# Reading a Nanobody Interface on a Toxin-Binding-Domain Protein

The most distinctive feature of this site is a lysine in the helix that follows the target's first few residues. Its positive charge sits among greasy neighbors, so a binder has to offer it a polar or negative partner while also covering the hydrophobic surface around it. The target is an antitoxin Xre/MbcA/ParS-like toxin-binding domain-containing protein from Flavobacteriaceae, and the binder is a nanobody, a single antibody domain that makes most of its contacts through three loops, CDR1 to CDR3. The structures are computed models, and the verdicts on binding are a model's scores of those predicted interfaces; nothing here is measured.

Target sequence: MQDLKKELIDLKKYGESVFEDKTNFEKWLKTKSKALGGITPESLLNSARGIQKVMDALGRIEHGILA

Starting nanobody: QVQLQESGGGLVQAGGSLRLSCAASGSIAGSLLTGWYRQAPGKQRELLASIILFDGTNYADSVKDRFTISRDNAKNTVYLQINSLKPEDTAVYYCNSLIEEENGDVEDYWGQGTQVTVSS

Numbering runs sequentially along each chain, not by an antibody scheme. The lysine is the target's K5. In the starting model, the binder's N96 hydrogen-bonds to it, D108 forms a salt bridge with it, and L98 lies against both K5 and I9. Further along, the binder's E100 pairs with the target's K12, while F54 in CDR2 reaches E26, L29, K30 and E42. Each round below changes the current lead, the best-scoring design so far.

## Round 1: L33F

The mutation is L33F, in the binder's CDR1. It is expected to be a stronger binder than the starting design, and it becomes the current lead. The old leucine touches only the target's L8. The phenylalanine keeps L8 and also reaches D3 and K5, while the binder's L47 gains contact with D3. The likely reason is size: a larger aromatic ring covers more of this surface.

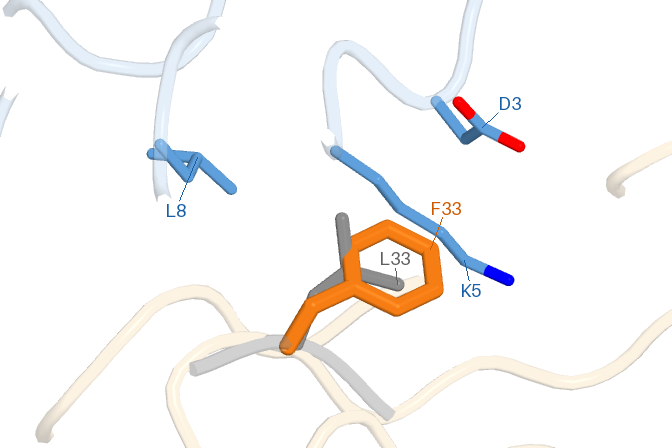
In this close-up of L33F, the old side chain is gray, the new one orange, and the target's D3, K5 and L8 blue. Only one of the repeated predictions is pictured each time, with dashes for its possible hydrogen bonds; the text follows the consensus of the predictions, so the two can differ.

## Round 2: E100L

Here E100L replaces a charged CDR3 residue with a greasy one. By the score it is inferior to the current lead, which stays as it is. In the lead, E100 forms salt bridges with the target's K12 and K22, though it also sits near the like-charged E16. L100 rests against K12 and K13 instead, and the binder's D108 loses some of its contact with K5. The loss of charge pairing probably outweighs the relief from E16.

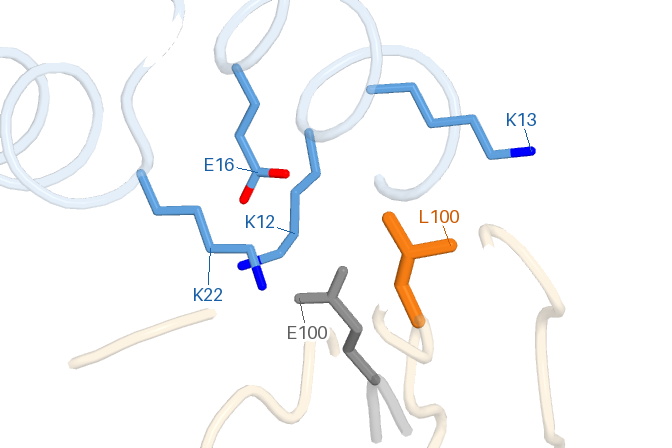
Close-up of E100L with the target's K12, K13, E16 and K22.

## Round 3: F54Y

F54Y adds a hydroxyl to the aromatic ring in CDR2. The change is predicted to be harmful, so the lead keeps F54. The tyrosine still lies against the target's E26, L29 and K30, but contact with E42 is gone, including the hydrogen bond made by the binder's backbone at this position. Elsewhere, F33 and L47 let go of D3, and E100 no longer rests against K12. A plausible reading is that the extra polar group disturbs a fit that suits a plain ring.

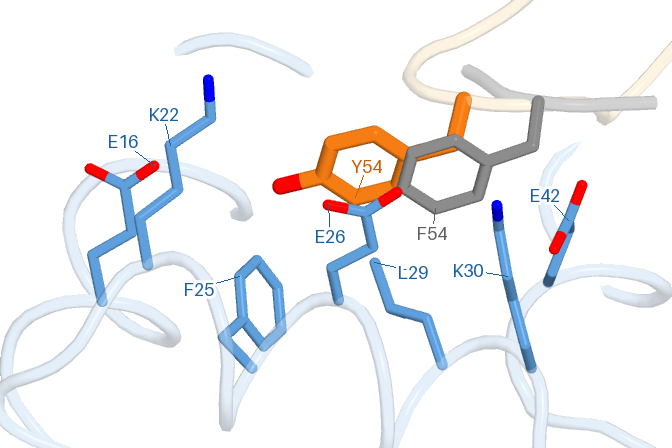
Close-up of F54Y with the target's E16, K22, F25, E26, L29, K30 and E42.

## Round 4: F33V and N96L

Two mutations arrive together, F33V in CDR1 and N96L in CDR3. The pair is expected to be a weaker binder than the current lead, which is retained. V33 touches the target's M1 and L8 but gives up D3 and K5. L96 sits against M1 and Q2, where N96 had hydrogen-bonded to K5. The whole binder also shifts, and Y37 loses its hydrogen bond to D3. Leucine cannot replace the polar contact with K5, which may contribute, but the pair doesn't show which change costs more.

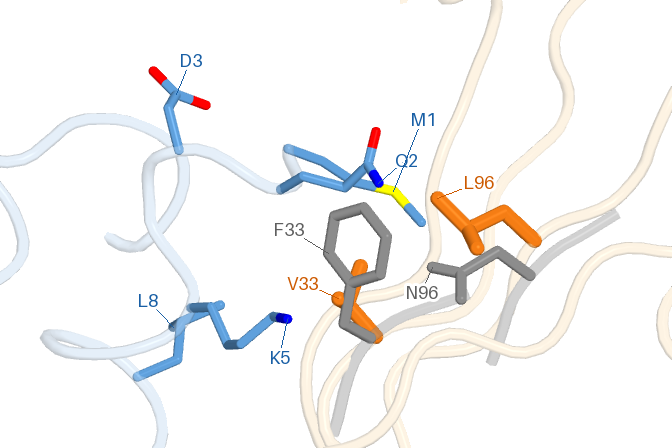
Close-up of F33V and N96L with the target's M1, Q2, D3, K5 and L8.

## Round 5: A29S and F33L

A29S and F33L both fall in CDR1. Together they score worse than the current lead, so neither is carried forward. Position 29 has no steady contact with the target before or after. L33 keeps L8 but loses D3 and K5, and two other binder residues also retreat from D3: Y37 loses its hydrogen bond and L47 its contact. The smaller side chain at 33 is the likelier cause, though A29S was never tested alone.

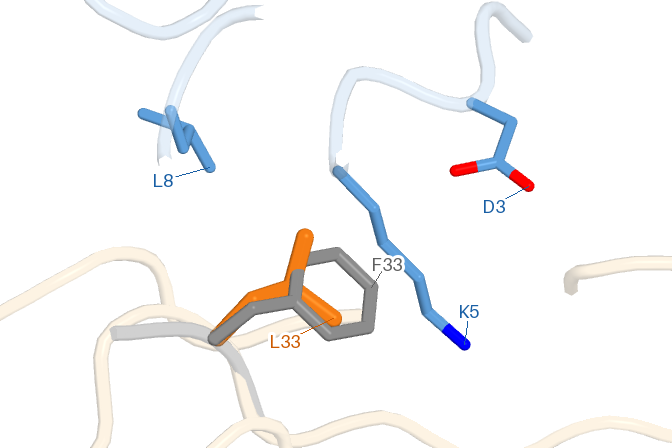
Close-up of F33L with the target's D3, K5 and L8.

## Round 6: E100M

E100M puts a long, flexible, uncharged side chain at the CDR3 position seen in Round 2. It is predicted to be harmless, scoring about level with the current lead, and the lead is kept. M100 gives up the salt bridges to the target's K12 and K22 and lies along K12 and K13. Meanwhile the binder's D55 gains a salt bridge with K30, while F54 loses contact with E42 and D108 loses some contact with K5. The new charge pair at D55 may help offset the ones lost at 100.

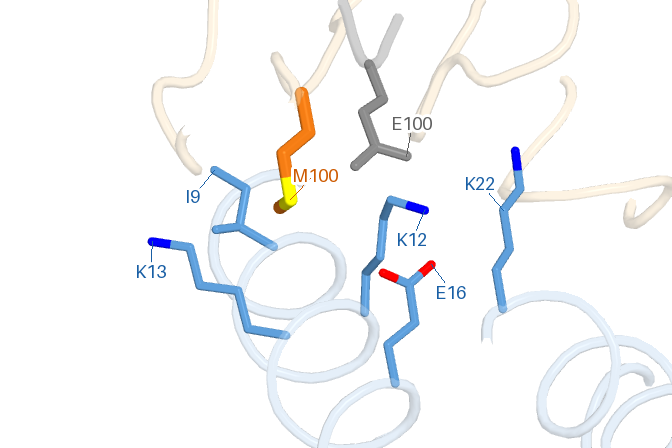
Close-up of E100M with the target's I9, K12, K13, E16 and K22.

## Round 7: E100K

At the same position, E100K reverses the charge. The result is far inferior by the score, and E100 stays. The model cannot place K100 with confidence, so there are no new contacts to interpret. Charge offers a simple explanation: a positive side chain now faces the target's K12 and K22, where the glutamate had paired with both.

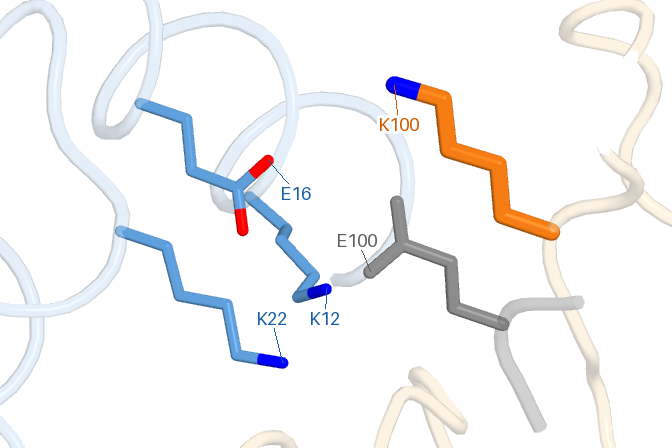
Close-up of E100K with the target's K12, E16 and K22.

## Round 8: D108L

D108L swaps an acidic CDR3 residue for a hydrophobic one. It is expected to be a much weaker binder, and the current lead stands. D108 forms a salt bridge with the target's K5 and also rests against it. L108 has no reliable position in the model. Leucine has no charge to offer K5, which probably explains much of the drop.

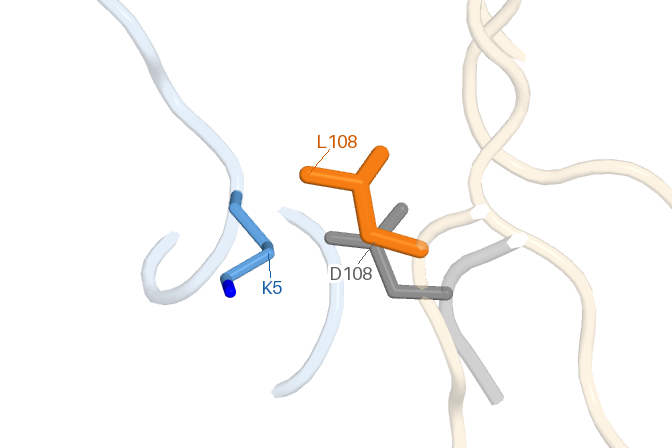
Close-up of D108L with the target's K5.

## Round 9: N96Q

N96Q keeps the same amide group but makes the side chain one carbon longer. Even so, the score falls far below the current lead, and N96 remains. The hydrogen bond to the target's K5 disappears, leaving Q96 with only a marginal contact there. F33 loses D3 and L8, and Y37 loses its hydrogen bond to D3, although L53 gains K12 and D55 pairs with K30. The extra length seems to be the problem, since the chemistry is otherwise alike.

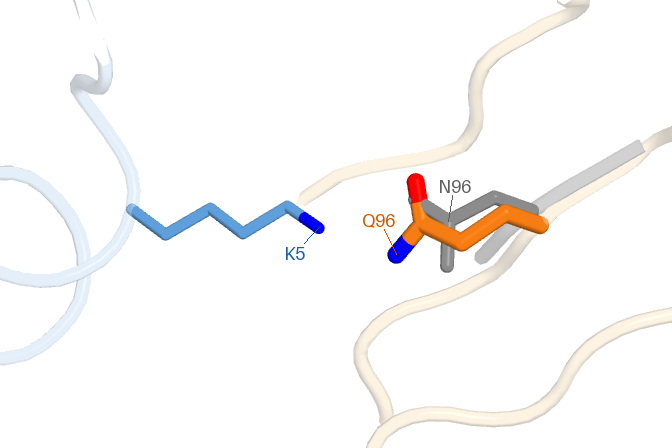
Close-up of N96Q with the target's K5.

## Round 10: D108A

D108A trims the acidic side chain to a methyl group. This mutation too is predicted to be very harmful, so D108 is kept. A108 has no steady contact with the target, and the salt bridge to K5 is lost. F33 and L47 also pull away from D3. Like D108L, this change removes the negative charge, which is the simplest reason the two share.

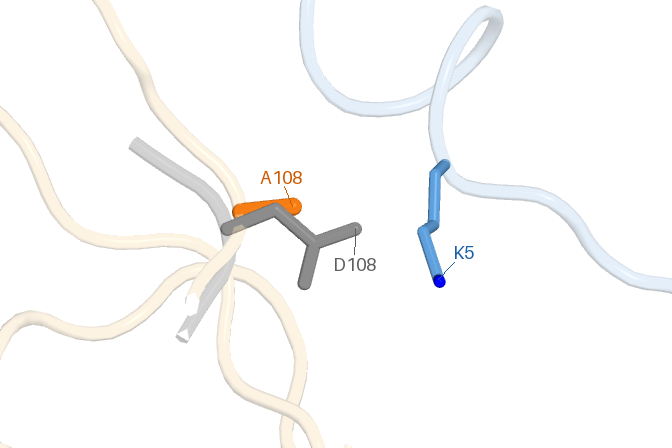
Close-up of D108A with the target's K5.

## Round 11: L98I

L98I exchanges one CDR3 hydrophobic residue for another of the same size. It is far inferior by the score, and the current lead is unchanged. I98 still touches the target's K5 and I9, just as L98 did. The visible losses lie nearby, where E100 leaves K12 and D108 loses some contact with K5 while keeping its salt bridge. Those contacts don't fully explain so large a drop; the different branching of isoleucine may fit less well.

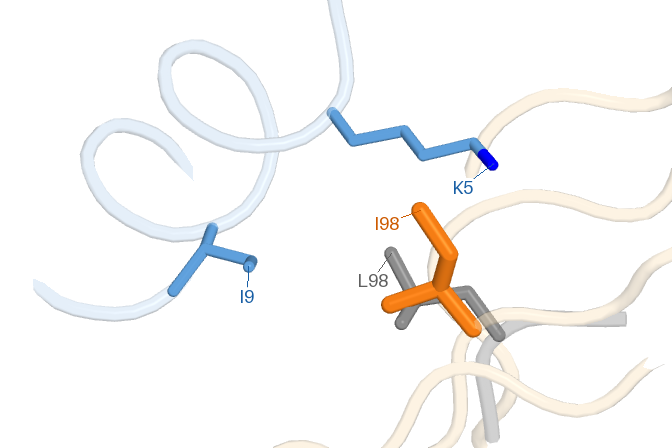
Close-up of L98I with the target's K5 and I9.

## Round 12: F33L and D55S

F33L returns, this time with D55S in CDR2. The combination is expected to be a weaker binder, so the current lead holds. L33 again keeps L8 and gives up D3 and K5. S55 removes a negative charge from beside the target's E42, keeps the backbone hydrogen bond to it, and adds one from its side chain. That local gain does not rescue the pair. The smaller residue at 33 is a reasonable suspect, but D55S has no test of its own.

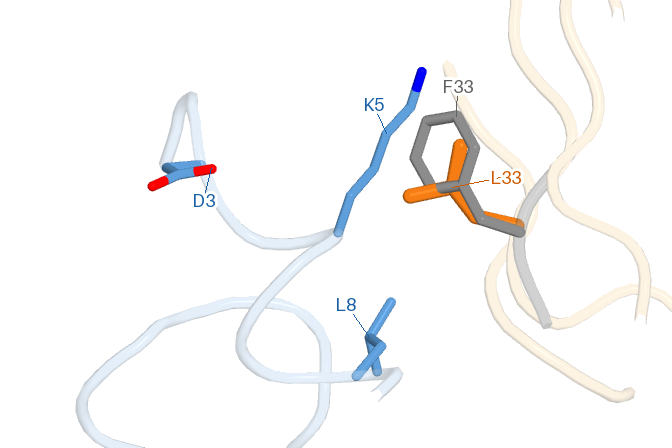
Close-up of F33L with the target's D3, K5 and L8.

## Round 13: L98A

L98A cuts the CDR3 leucine down to a methyl group. The prediction is a much weaker binder, and L98 stays in the lead. A98 barely reaches the target's K5 and I9, and the binder settles in a shifted position. There F33 trades D3 and L8 for I9, and L32 touches K13. Alanine is probably too small to fill the space that leucine occupies.

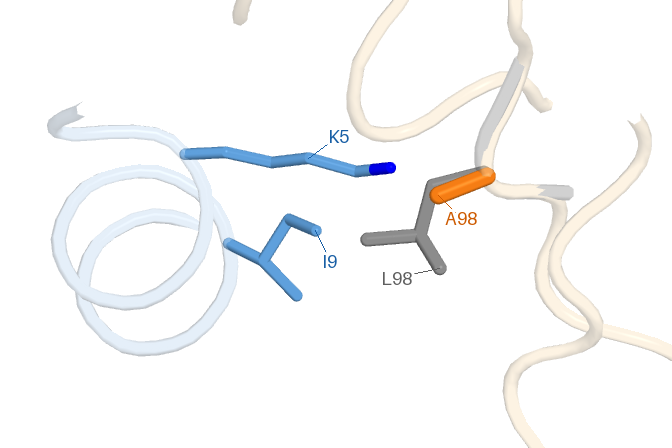
Close-up of L98A with the target's K5 and I9, the old binder laid onto the new pose.

## Round 14: L32V

L32V makes a CDR1 hydrophobic side chain slightly smaller. It is superior by the score and becomes the current lead. V32 keeps the target's I9 and K12 and adds L8, although F33 gives up L8. In CDR2, L53 moves from L45 to K12, and F54 gains F25 but loses K30. D55 now sits near E26, a like charge. The compact valine may suit this greasy patch better, but the contacts both gained and lost leave the reason uncertain.

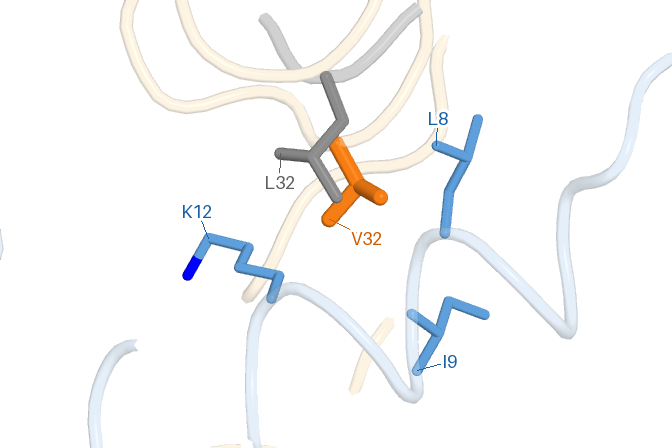
Close-up of L32V with the target's L8, I9 and K12.

## Round 15: L53N and L98M

L53N in CDR2 comes with L98M in CDR3. Together they are predicted to be very harmful, and the current lead is kept. Before the change, L53 rests against the target's K12, and L98 against K5 and I9. Neither new side chain is placed with confidence, so the model shows no replacement contacts. Asparagine is more polar and methionine more flexible than leucine, but the pair cannot say which matters.

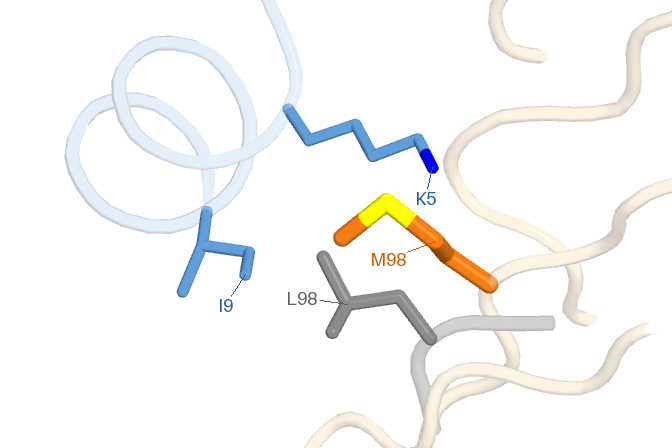
Close-up of L98M with the target's K5 and I9.

## Round 16: G56L and E100L

G56L adds a side chain in CDR2, and E100L returns in CDR3. The pair is expected to be a stronger binder than the current lead and replaces it. G56 had only a marginal contact with the target's E42; L56 lies against E42 and L45. L100 exchanges the salt bridge with K12, and the nearby like charge of E16, for contact with K12 and K13. There are costs: N58 loses its hydrogen bond to the backbone of L45 and its contact with N46, and G104 loses a backbone hydrogen bond to K13. The added hydrophobic cover probably helps. E100L alone scored worse in Round 2, but on an earlier lead, so the credit cannot be divided.

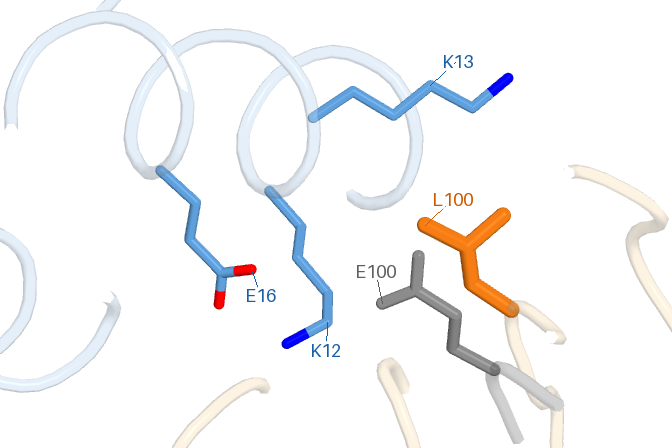
Close-up of E100L with the target's K12, K13 and E16.

## The final design

This last lead is the best design overall. It carries L32V, L33F, G56L and E100L, and is predicted to bind far better than the starting nanobody, with a confidently modelled interface.

Final nanobody: QVQLQESGGGLVQAGGSLRLSCAASGSIAGSVFTGWYRQAPGKQRELLASIILFDLTNYADSVKDRFTISRDNAKNTVYLQINSLKPEDTAVYYCNSLILEENGDVEDYWGQGTQVTVSS

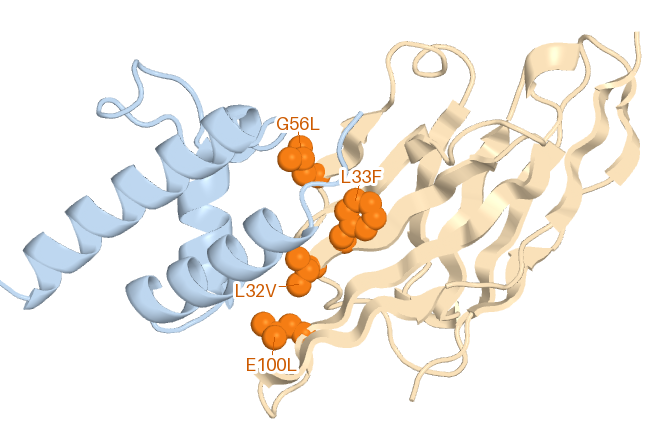
The whole final complex, with the target pale blue, the binder pale orange, and the side chains that differ from the start as orange spheres.

## What this target wants from a binder

The predictions favor a firm polar grip on the target's K5. Position 108 calls for a negative charge, since both uncharged replacements score far worse. Position 96 favors asparagine: the longer glutamine loses the hydrogen bond, and leucine fares worse in a paired test.

Beside that grip, position 98 favors leucine over isoleucine or alanine; methionine remains uncertain because it was tested only with L53N. Position 33 favors a large aromatic side chain that spans D3 and K5, and position 32 favors a compact valine against L8, I9 and K12. In CDR2, position 54 favors phenylalanine over tyrosine, and a leucine at 56 looks useful against L45 and E42, though only as part of a pair.

Position 100 depends on its surroundings. Glutamate can pair with K12, methionine scores about the same, and leucine does worse alone but belongs to the final winning pair. A positive charge is the choice to avoid there, next to the target's lysines. More broadly, the predictions warn against removing the partners of K5 or shrinking the hydrophobic side chains at 33 and 98.